# Substitutions in a minibinder against catechol 2,3-dioxygenase

Target, catechol 2,3-dioxygenase from Staphylococcaceae: MNFHNDNPQVTNITLNIQDLSKMKDFYINILGMKLIEESEAGFVAGFEGSTHTFTFEVLEKGRVAEQSEAGLFHIAILLPTRSDLGRFIKYMFGRQIPLSGGDHLVSEATYLVDPEGNGIEVYVDRDPDTWSWSNGQVVMDTLALDFASIVESSRNTEWSGMPEGTIIGHLHLKGGVEIDPDFYDNYGFEIATKVMSAYFLASNKYHHHIAVNKWHSNKARIDAMNTYGLKAFNILMPDAASETVETPEGIKMVVN

Starting minibinder, 64 residues: MSEEAKELLRKIFKEFKDKIVGQIKELNELYKEGKINADEYDDVLLFLIVEYMKGWSLYSALMQ

Predicted starting complex, target first:
């Protein structure tokens, strides 16, 4: 029932950013993440009670990626309860920031974009005992989200920032020339399912910790270290030696 | 769908979104001024959320 224990999982996301003050305001004041450290060069945000973090690094003369390049599709923040998601929805709409959403059977998700265009998902899982499995693969879909039921579950309660127990649930990437699930399998992320030509990869029988699609991308990221957006991400891999590798998407993956 | 129809739908949806956002702003002012209570705020906000999402869902499906 804990899909983010000592198993392979994403633990940090690093973004190259242009506007420190706008990004800090969005992640800390609007989303309500915990500010861990800051400087003129960037900041680190996280969640109370979690070691998962987002690192934001100011890049003064960065490259702007082409839309067809591999990179970030969205970063998915997992909330502890359905009522937390209801409070989030009410809060964001009340701040005049509308959300989109989808029901993925295993999860209920909302979507938004940060001030620099990076995709963000905020979601909750359904009880794993309700998930369907077919031929060893988890069943996922995209249905209309029942916003009314979710919001009603949080009636008379208010959002007060990312609740304790919030973590990085998964990372969704746009792929390059080809998607290489064997690369991720070497790091303990097995194919949990394949939907609309996207691969959903997981450890510990989760629905996914990493996903890769090619819906709007067809070439690897060029010079991710000096390009705005997703620079790197970290994964936990217990008992592995620390290393840094480049993924098939052209992104730096740090193994710890 | 033709580019002309898509452009018209983009304009229509933008105006719709702006209207919903404006209505939330008005709702917020009524609440701040104490003219409605928290239950009334939640009920009206839920209505606006549902209205927005119905429009977004149809818009998104047509624009694929």

The site on the target has a hydrophobic center formed by Ile89, Phe93, Pro98, Phe147, Ala148 and Val151. Lys90 and Arg155 make one end positively charged, while Ser100, Gly101, Ala144 and Leu145 lie toward the other. Binder helix 1 runs past target Gly94, Gln96 and Pro98, and helix 2 crosses the center.

All structures and outcomes here are computed, with each verdict resting on a predicted interface and none on an experiment. Each mutant is made from, and compared with, the template, meaning the best design so far.

## I24Q

Ile24, in binder helix 1, rests against target Phe93, Gly94 and Gln96, and this mutant replaces it with polar glutamine. The prediction is essentially unchanged, so the starting design remains the template.

Gln24 keeps only the Phe93 contact. Binder Lys17 and Lys25 lose their packing, and Asn28 loses its hydrogen bond to the Gly94 backbone. New contacts may compensate, as binder Ile20 reaches Phe93 and binder Asp39 and Asp42 engage Arg155.

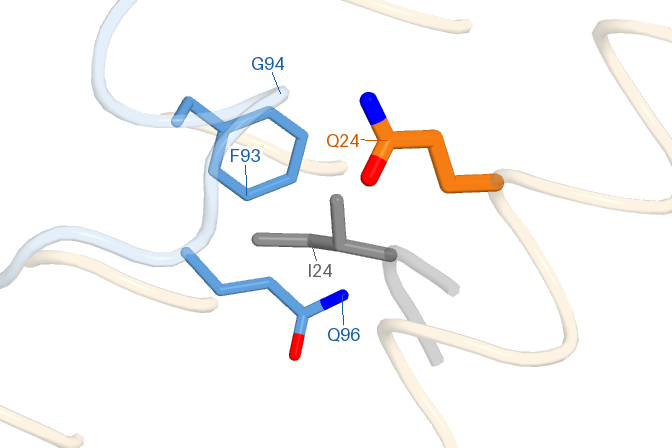
I24Q beside target Phe93, Gly94 and Gln96, with the old side chain in gray, the new one in orange and target residues in blue. In every panel, a dashed line is a polar contact in that particular model; the text follows the consensus of the predictions, so the two can differ.

## D42Y

Asp42, in binder helix 2, forms a salt bridge with target Lys90. With tyrosine in its place, the mutant comes out far behind in the prediction and is set aside.

No reliable pose emerges, so new contacts cannot be assigned. A bulky, neutral ring is plausibly a poor replacement for a carboxylate at this basic patch.

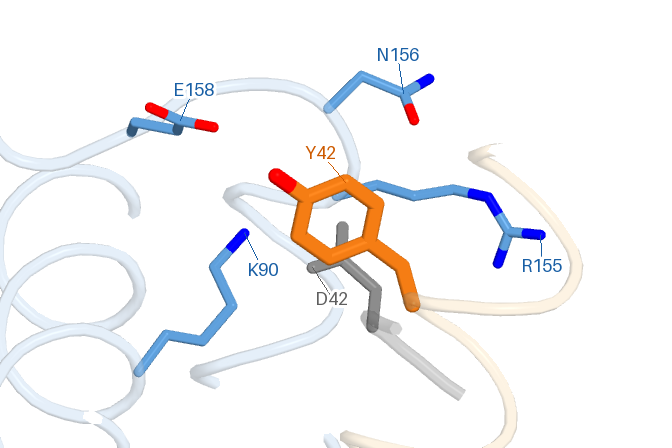
D42Y with target Lys90, Arg155, Asn156 and Glu158.

## K17L/M53I

Binder Lys17, which touches target Pro98, becomes leucine, while Met53, which lies against target Ser100 and Phe147, becomes isoleucine. The pair is computed to be about neutral and is not kept.

Leu17 only grazes Pro98, and Ile53 holds Phe147 but not Ser100. The diminished contacts appear dispensable, although the effects of the two substitutions cannot be separated.

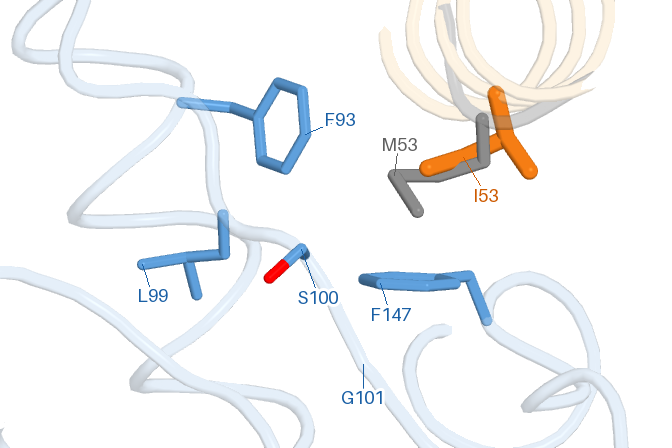
M53I among target Phe93, Leu99, Ser100, Gly101 and Phe147.

## L45Y

Tyrosine replaces binder Leu45, a helix 2 residue that leans on target Lys90. The predicted effect is strongly negative, and leucine stays.

The binder's placement is too uncertain for its contacts to be read. One possibility is that the space beside Lys90 admits leucine but not a longer, rigid aromatic group.

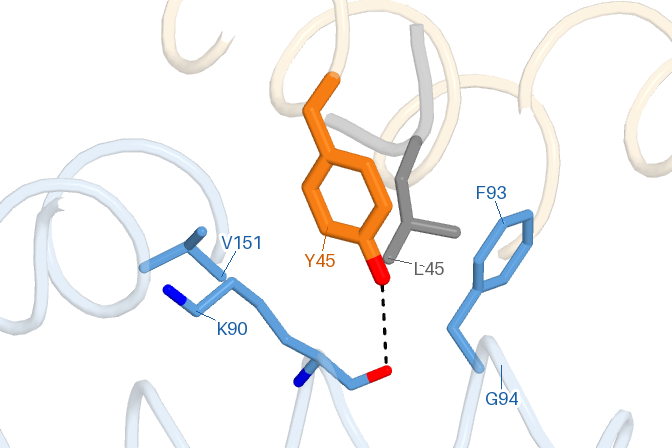
L45Y near target Lys90, Phe93, Gly94 and Val151.

## I24M

Binder Ile24, in contact with target Phe93, Gly94 and Gln96, is here exchanged for methionine. This mutant is predicted to bind worse and is dropped.

Met24 scarcely reaches Phe93. In helix 2, Ile49 trades target Phe147 for Val151, Tyr52 loses Pro98, and Trp56 loses Ser100. Since glutamine also gives up local packing yet is tolerated, the penalty may stem from these more distant losses.

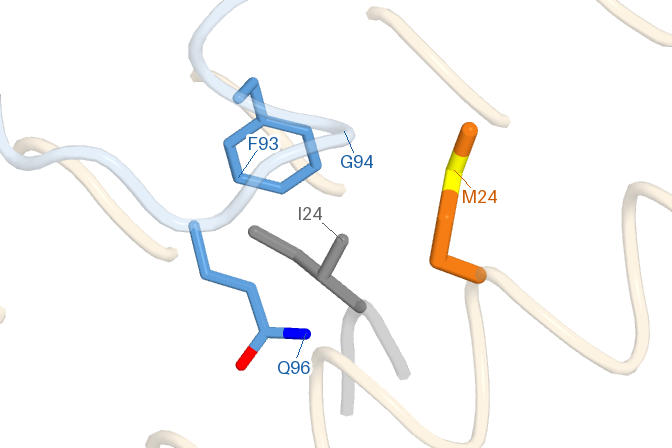
I24M with target Phe93, Gly94 and Gln96.

## D42E

Glutamate lengthens binder Asp42, the salt-bridge partner of target Lys90, by one methylene group. The substitution is favored by the calculation, and the mutant becomes the template.

Glu42 packs against both Lys90 and Arg155, forms a salt bridge with each, and hydrogen-bonds to the backbone of target Asn156. Binder Val50 also gains contact with Ala148. The extra reach probably lets one carboxylate serve both basic residues.

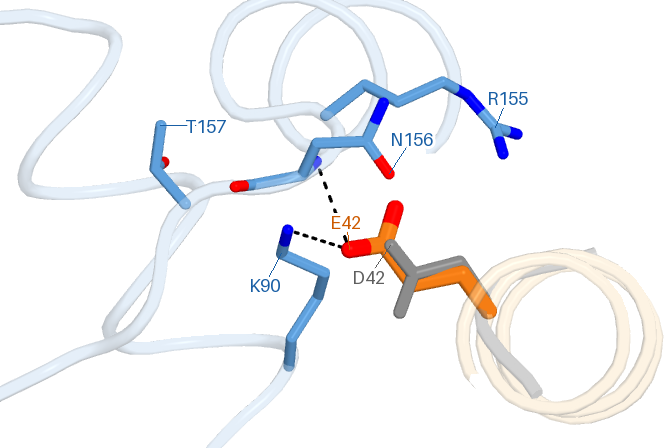
D42E alongside target Lys90, Arg155, Asn156 and Thr157.

## L46I/S57N

In binder helix 2, Leu46, which contacts target Ala148, Val151 and Glu152, becomes isoleucine, and Ser57, which just brushes target Ala144, becomes asparagine. The double mutant comes out ahead in the prediction, and both substitutions are carried forward.

Ile46 sits against Lys90 and Val151, Asn57 makes fuller contact with Ala144, and binder Ile49 gains Lys90. Closer packing at either position could be responsible, and this mutant alone does not distinguish them.

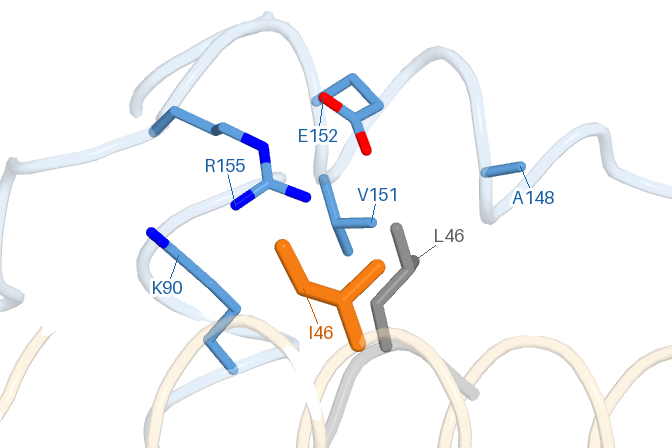
L46I with target Lys90, Ala148, Val151, Glu152 and Arg155.

## I46M

Methionine takes the place of binder Ile46, now next to target Lys90 and Val151. The change is computed to be highly unfavorable, so the template keeps isoleucine.

Met46 leaves Lys90 and touches Ala148, Val151 and Glu152. Leucine had these same partners earlier, so the contacts alone do not explain so large a penalty. A longer, more flexible chain may fit this position poorly.

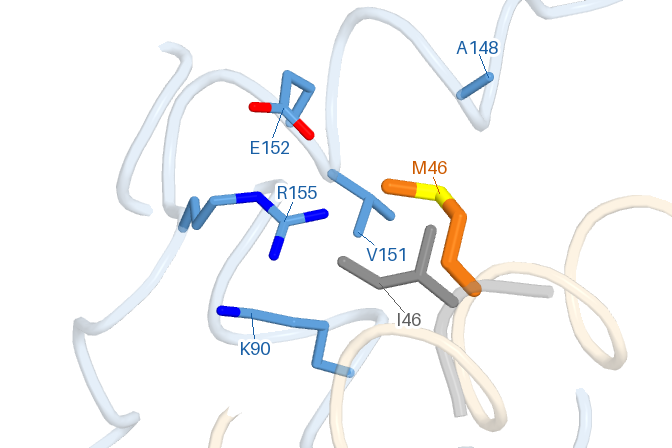
I46M amid target Lys90, Ala148, Val151, Glu152 and Arg155.

## V21I/D43E

This mutant adds one carbon each to binder Val21, which covers target Gln96 and Pro98, and binder Asp43, which pairs with target Arg155. It finishes about level with the template in the prediction, and neither substitution is adopted.

Ile21 keeps the same partners and Glu43 preserves the salt bridge, while binder Lys17 slips off Pro98. The added size apparently brings nothing new within reach.

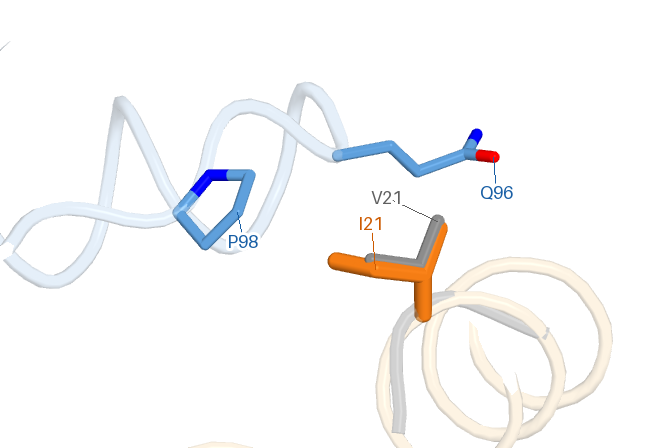
V21I next to target Gln96 and Pro98.

## M53V

Binder Met53, whose only partner in this template is target Phe147, is shortened to valine. The calculation shows no clear preference, and methionine remains.

Val53 still contacts Phe147, suggesting that methionine's length and sulfur contribute little here.

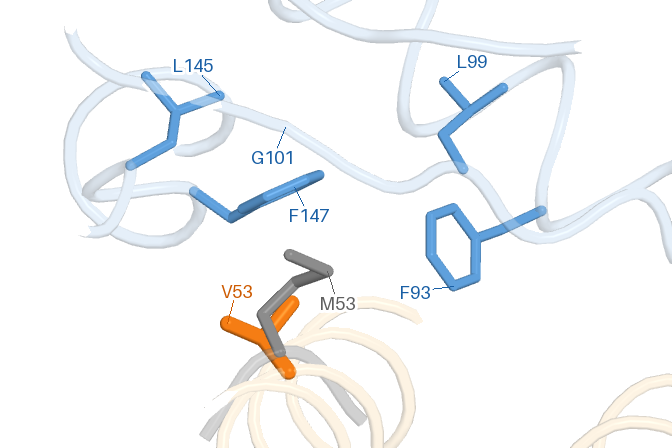
M53V with target Phe93, Leu99, Gly101, Leu145 and Phe147.

## K25E

Lys25, in binder helix 1, lies along target Gln96, and glutamate reverses its charge. The predicted effect is negligible, leaving the template as it is.

Glu25 maintains the Gln96 contact, and binder Ile49 picks up Val151. Charge probably matters little beside a neutral amide.

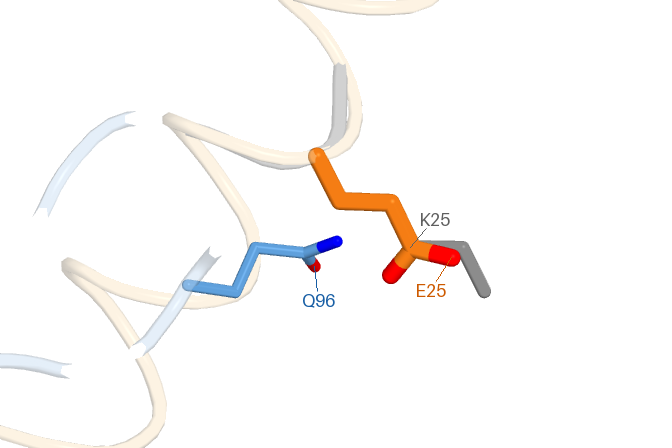
K25E beside target Gln96.

## K25H

The same binder lysine, resting on target Gln96, is next changed to histidine. This mutant is predicted to bind about as well as the template and is not retained.

His25 packs against Gln96 and adds hydrogen bonds to it, including one involving backbone. At the edge of an interface, such bonds may merely replace those otherwise made with water.

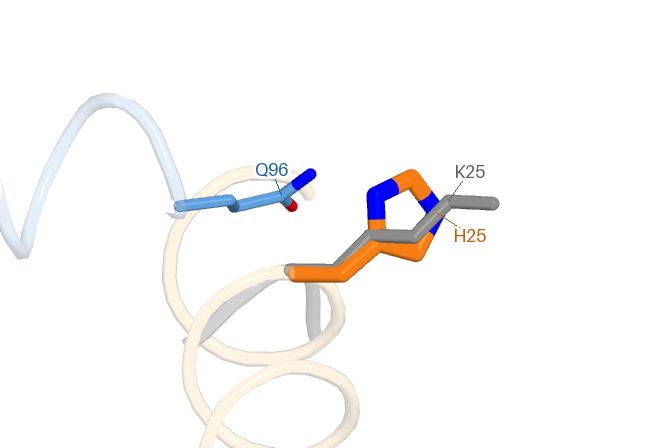
K25H beside target Gln96.

## N57A

Binder Asn57, which contacts target Ala144, is trimmed to alanine. The calculation strongly disfavors this substitution, and asparagine is kept.

Ala57 makes no consistent contact with the target. Asparagine therefore seems to anchor this end of helix 2, through a reach and polarity that a methyl group lacks.

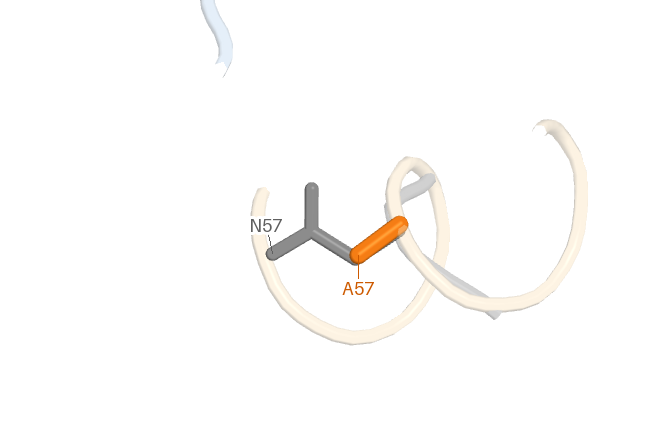
N57A, with the previous binder superimposed on the new pose and no target residue near enough to be drawn.

## M53G

Glycine removes the side chain of binder Met53, which rests on target Phe147. The mutant is predicted to bind better and becomes the template.

Gly53 hardly meets Phe147, but its binder neighbors gain contacts: Trp56 packs against Phe147, Tyr52 hydrogen-bonds to the Leu99 backbone, and Ile49 reaches Val151. Glycine usually costs helix stability, yet here the vacated space may let the helix settle closer to the target. Valine and isoleucine presumably remain too bulky to allow this.

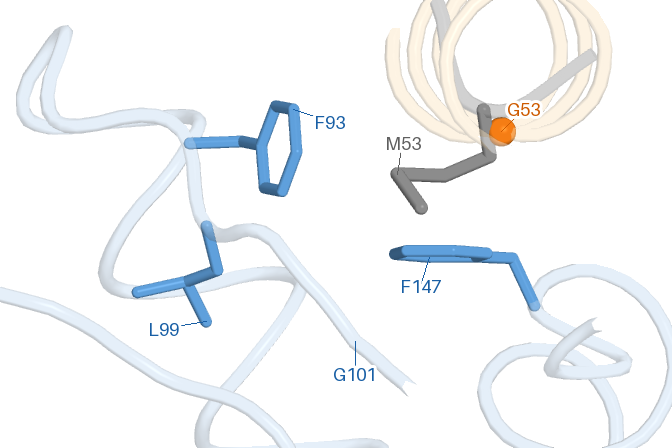
M53G among target Phe93, Leu99, Gly101 and Phe147.

## I46L

Binder Ile46, against target Lys90 and Val151, reverts to leucine. Little changes in the prediction, so isoleucine stays.

Leu46 touches the same two residues, showing that the Lys90 contact does not require isoleucine. Together with N57A, this points to Asn57 as the likelier source of the L46I/S57N gain, although the template has since acquired Gly53.

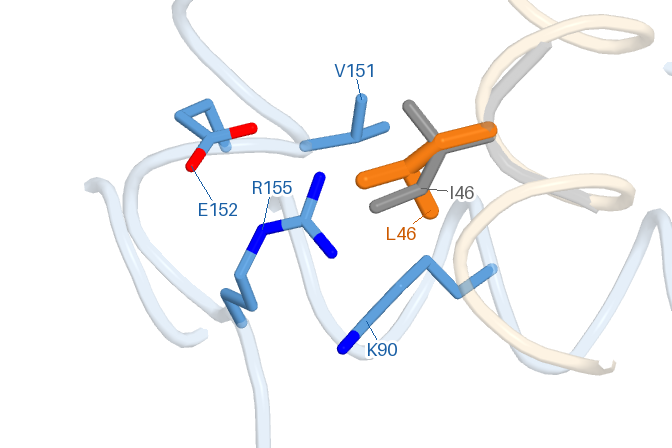
I46L with target Lys90, Val151, Glu152 and Arg155.

## D42E/L46I/M53G/S57N

The best design overall carries these four substitutions: MSEEAKELLRKIFKEFKDKIVGQIKELNELYKEGKINADEYEDVLIFLIVEYGKGWNLYSALMQ

It comes out far ahead of the starting design in the prediction, and its interface is modelled with confidence.

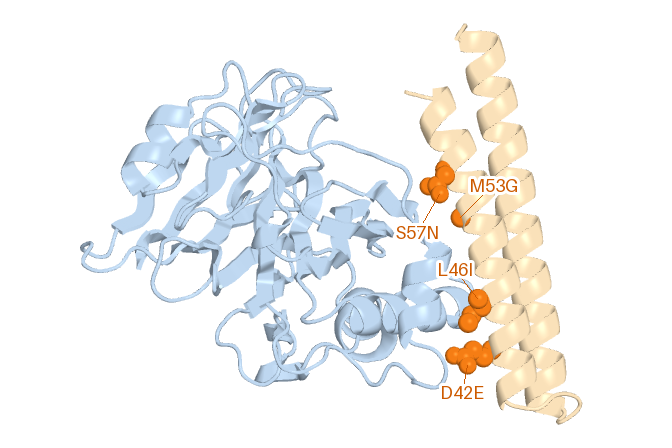
The final complex, with the target in pale blue, the binder in pale orange and the side chains that differ from the start as orange spheres.

## What the target wants from a binder

The predictions favor an interface carried mainly by helix 2, with polar anchors at both ends. Glutamate is preferred at binder position 42, where in the final model it forms a salt bridge with Lys90, packs against Arg155 and bonds to the Asn156 backbone. Either acid at position 43 pairs with Arg155. At the far end, binder Asn57 contacts Ala144 and hydrogen-bonds to the Leu145 backbone.

Between the anchors, the calculation favors leucine at position 45, leucine or isoleucine at 46, and glycine at 53. Binder Ile49, Tyr52 and Trp56 cover the surface around target Phe93 and Phe147, although no mutant tests them directly. Helix 1 is more permissive, tolerating the substitutions tried at positions 17, 21 and 25, and either isoleucine or glutamine at 24.

The predictions argue most strongly against tyrosine at 42 or 45, methionine at 46 and alanine at 57, and also against methionine at 24.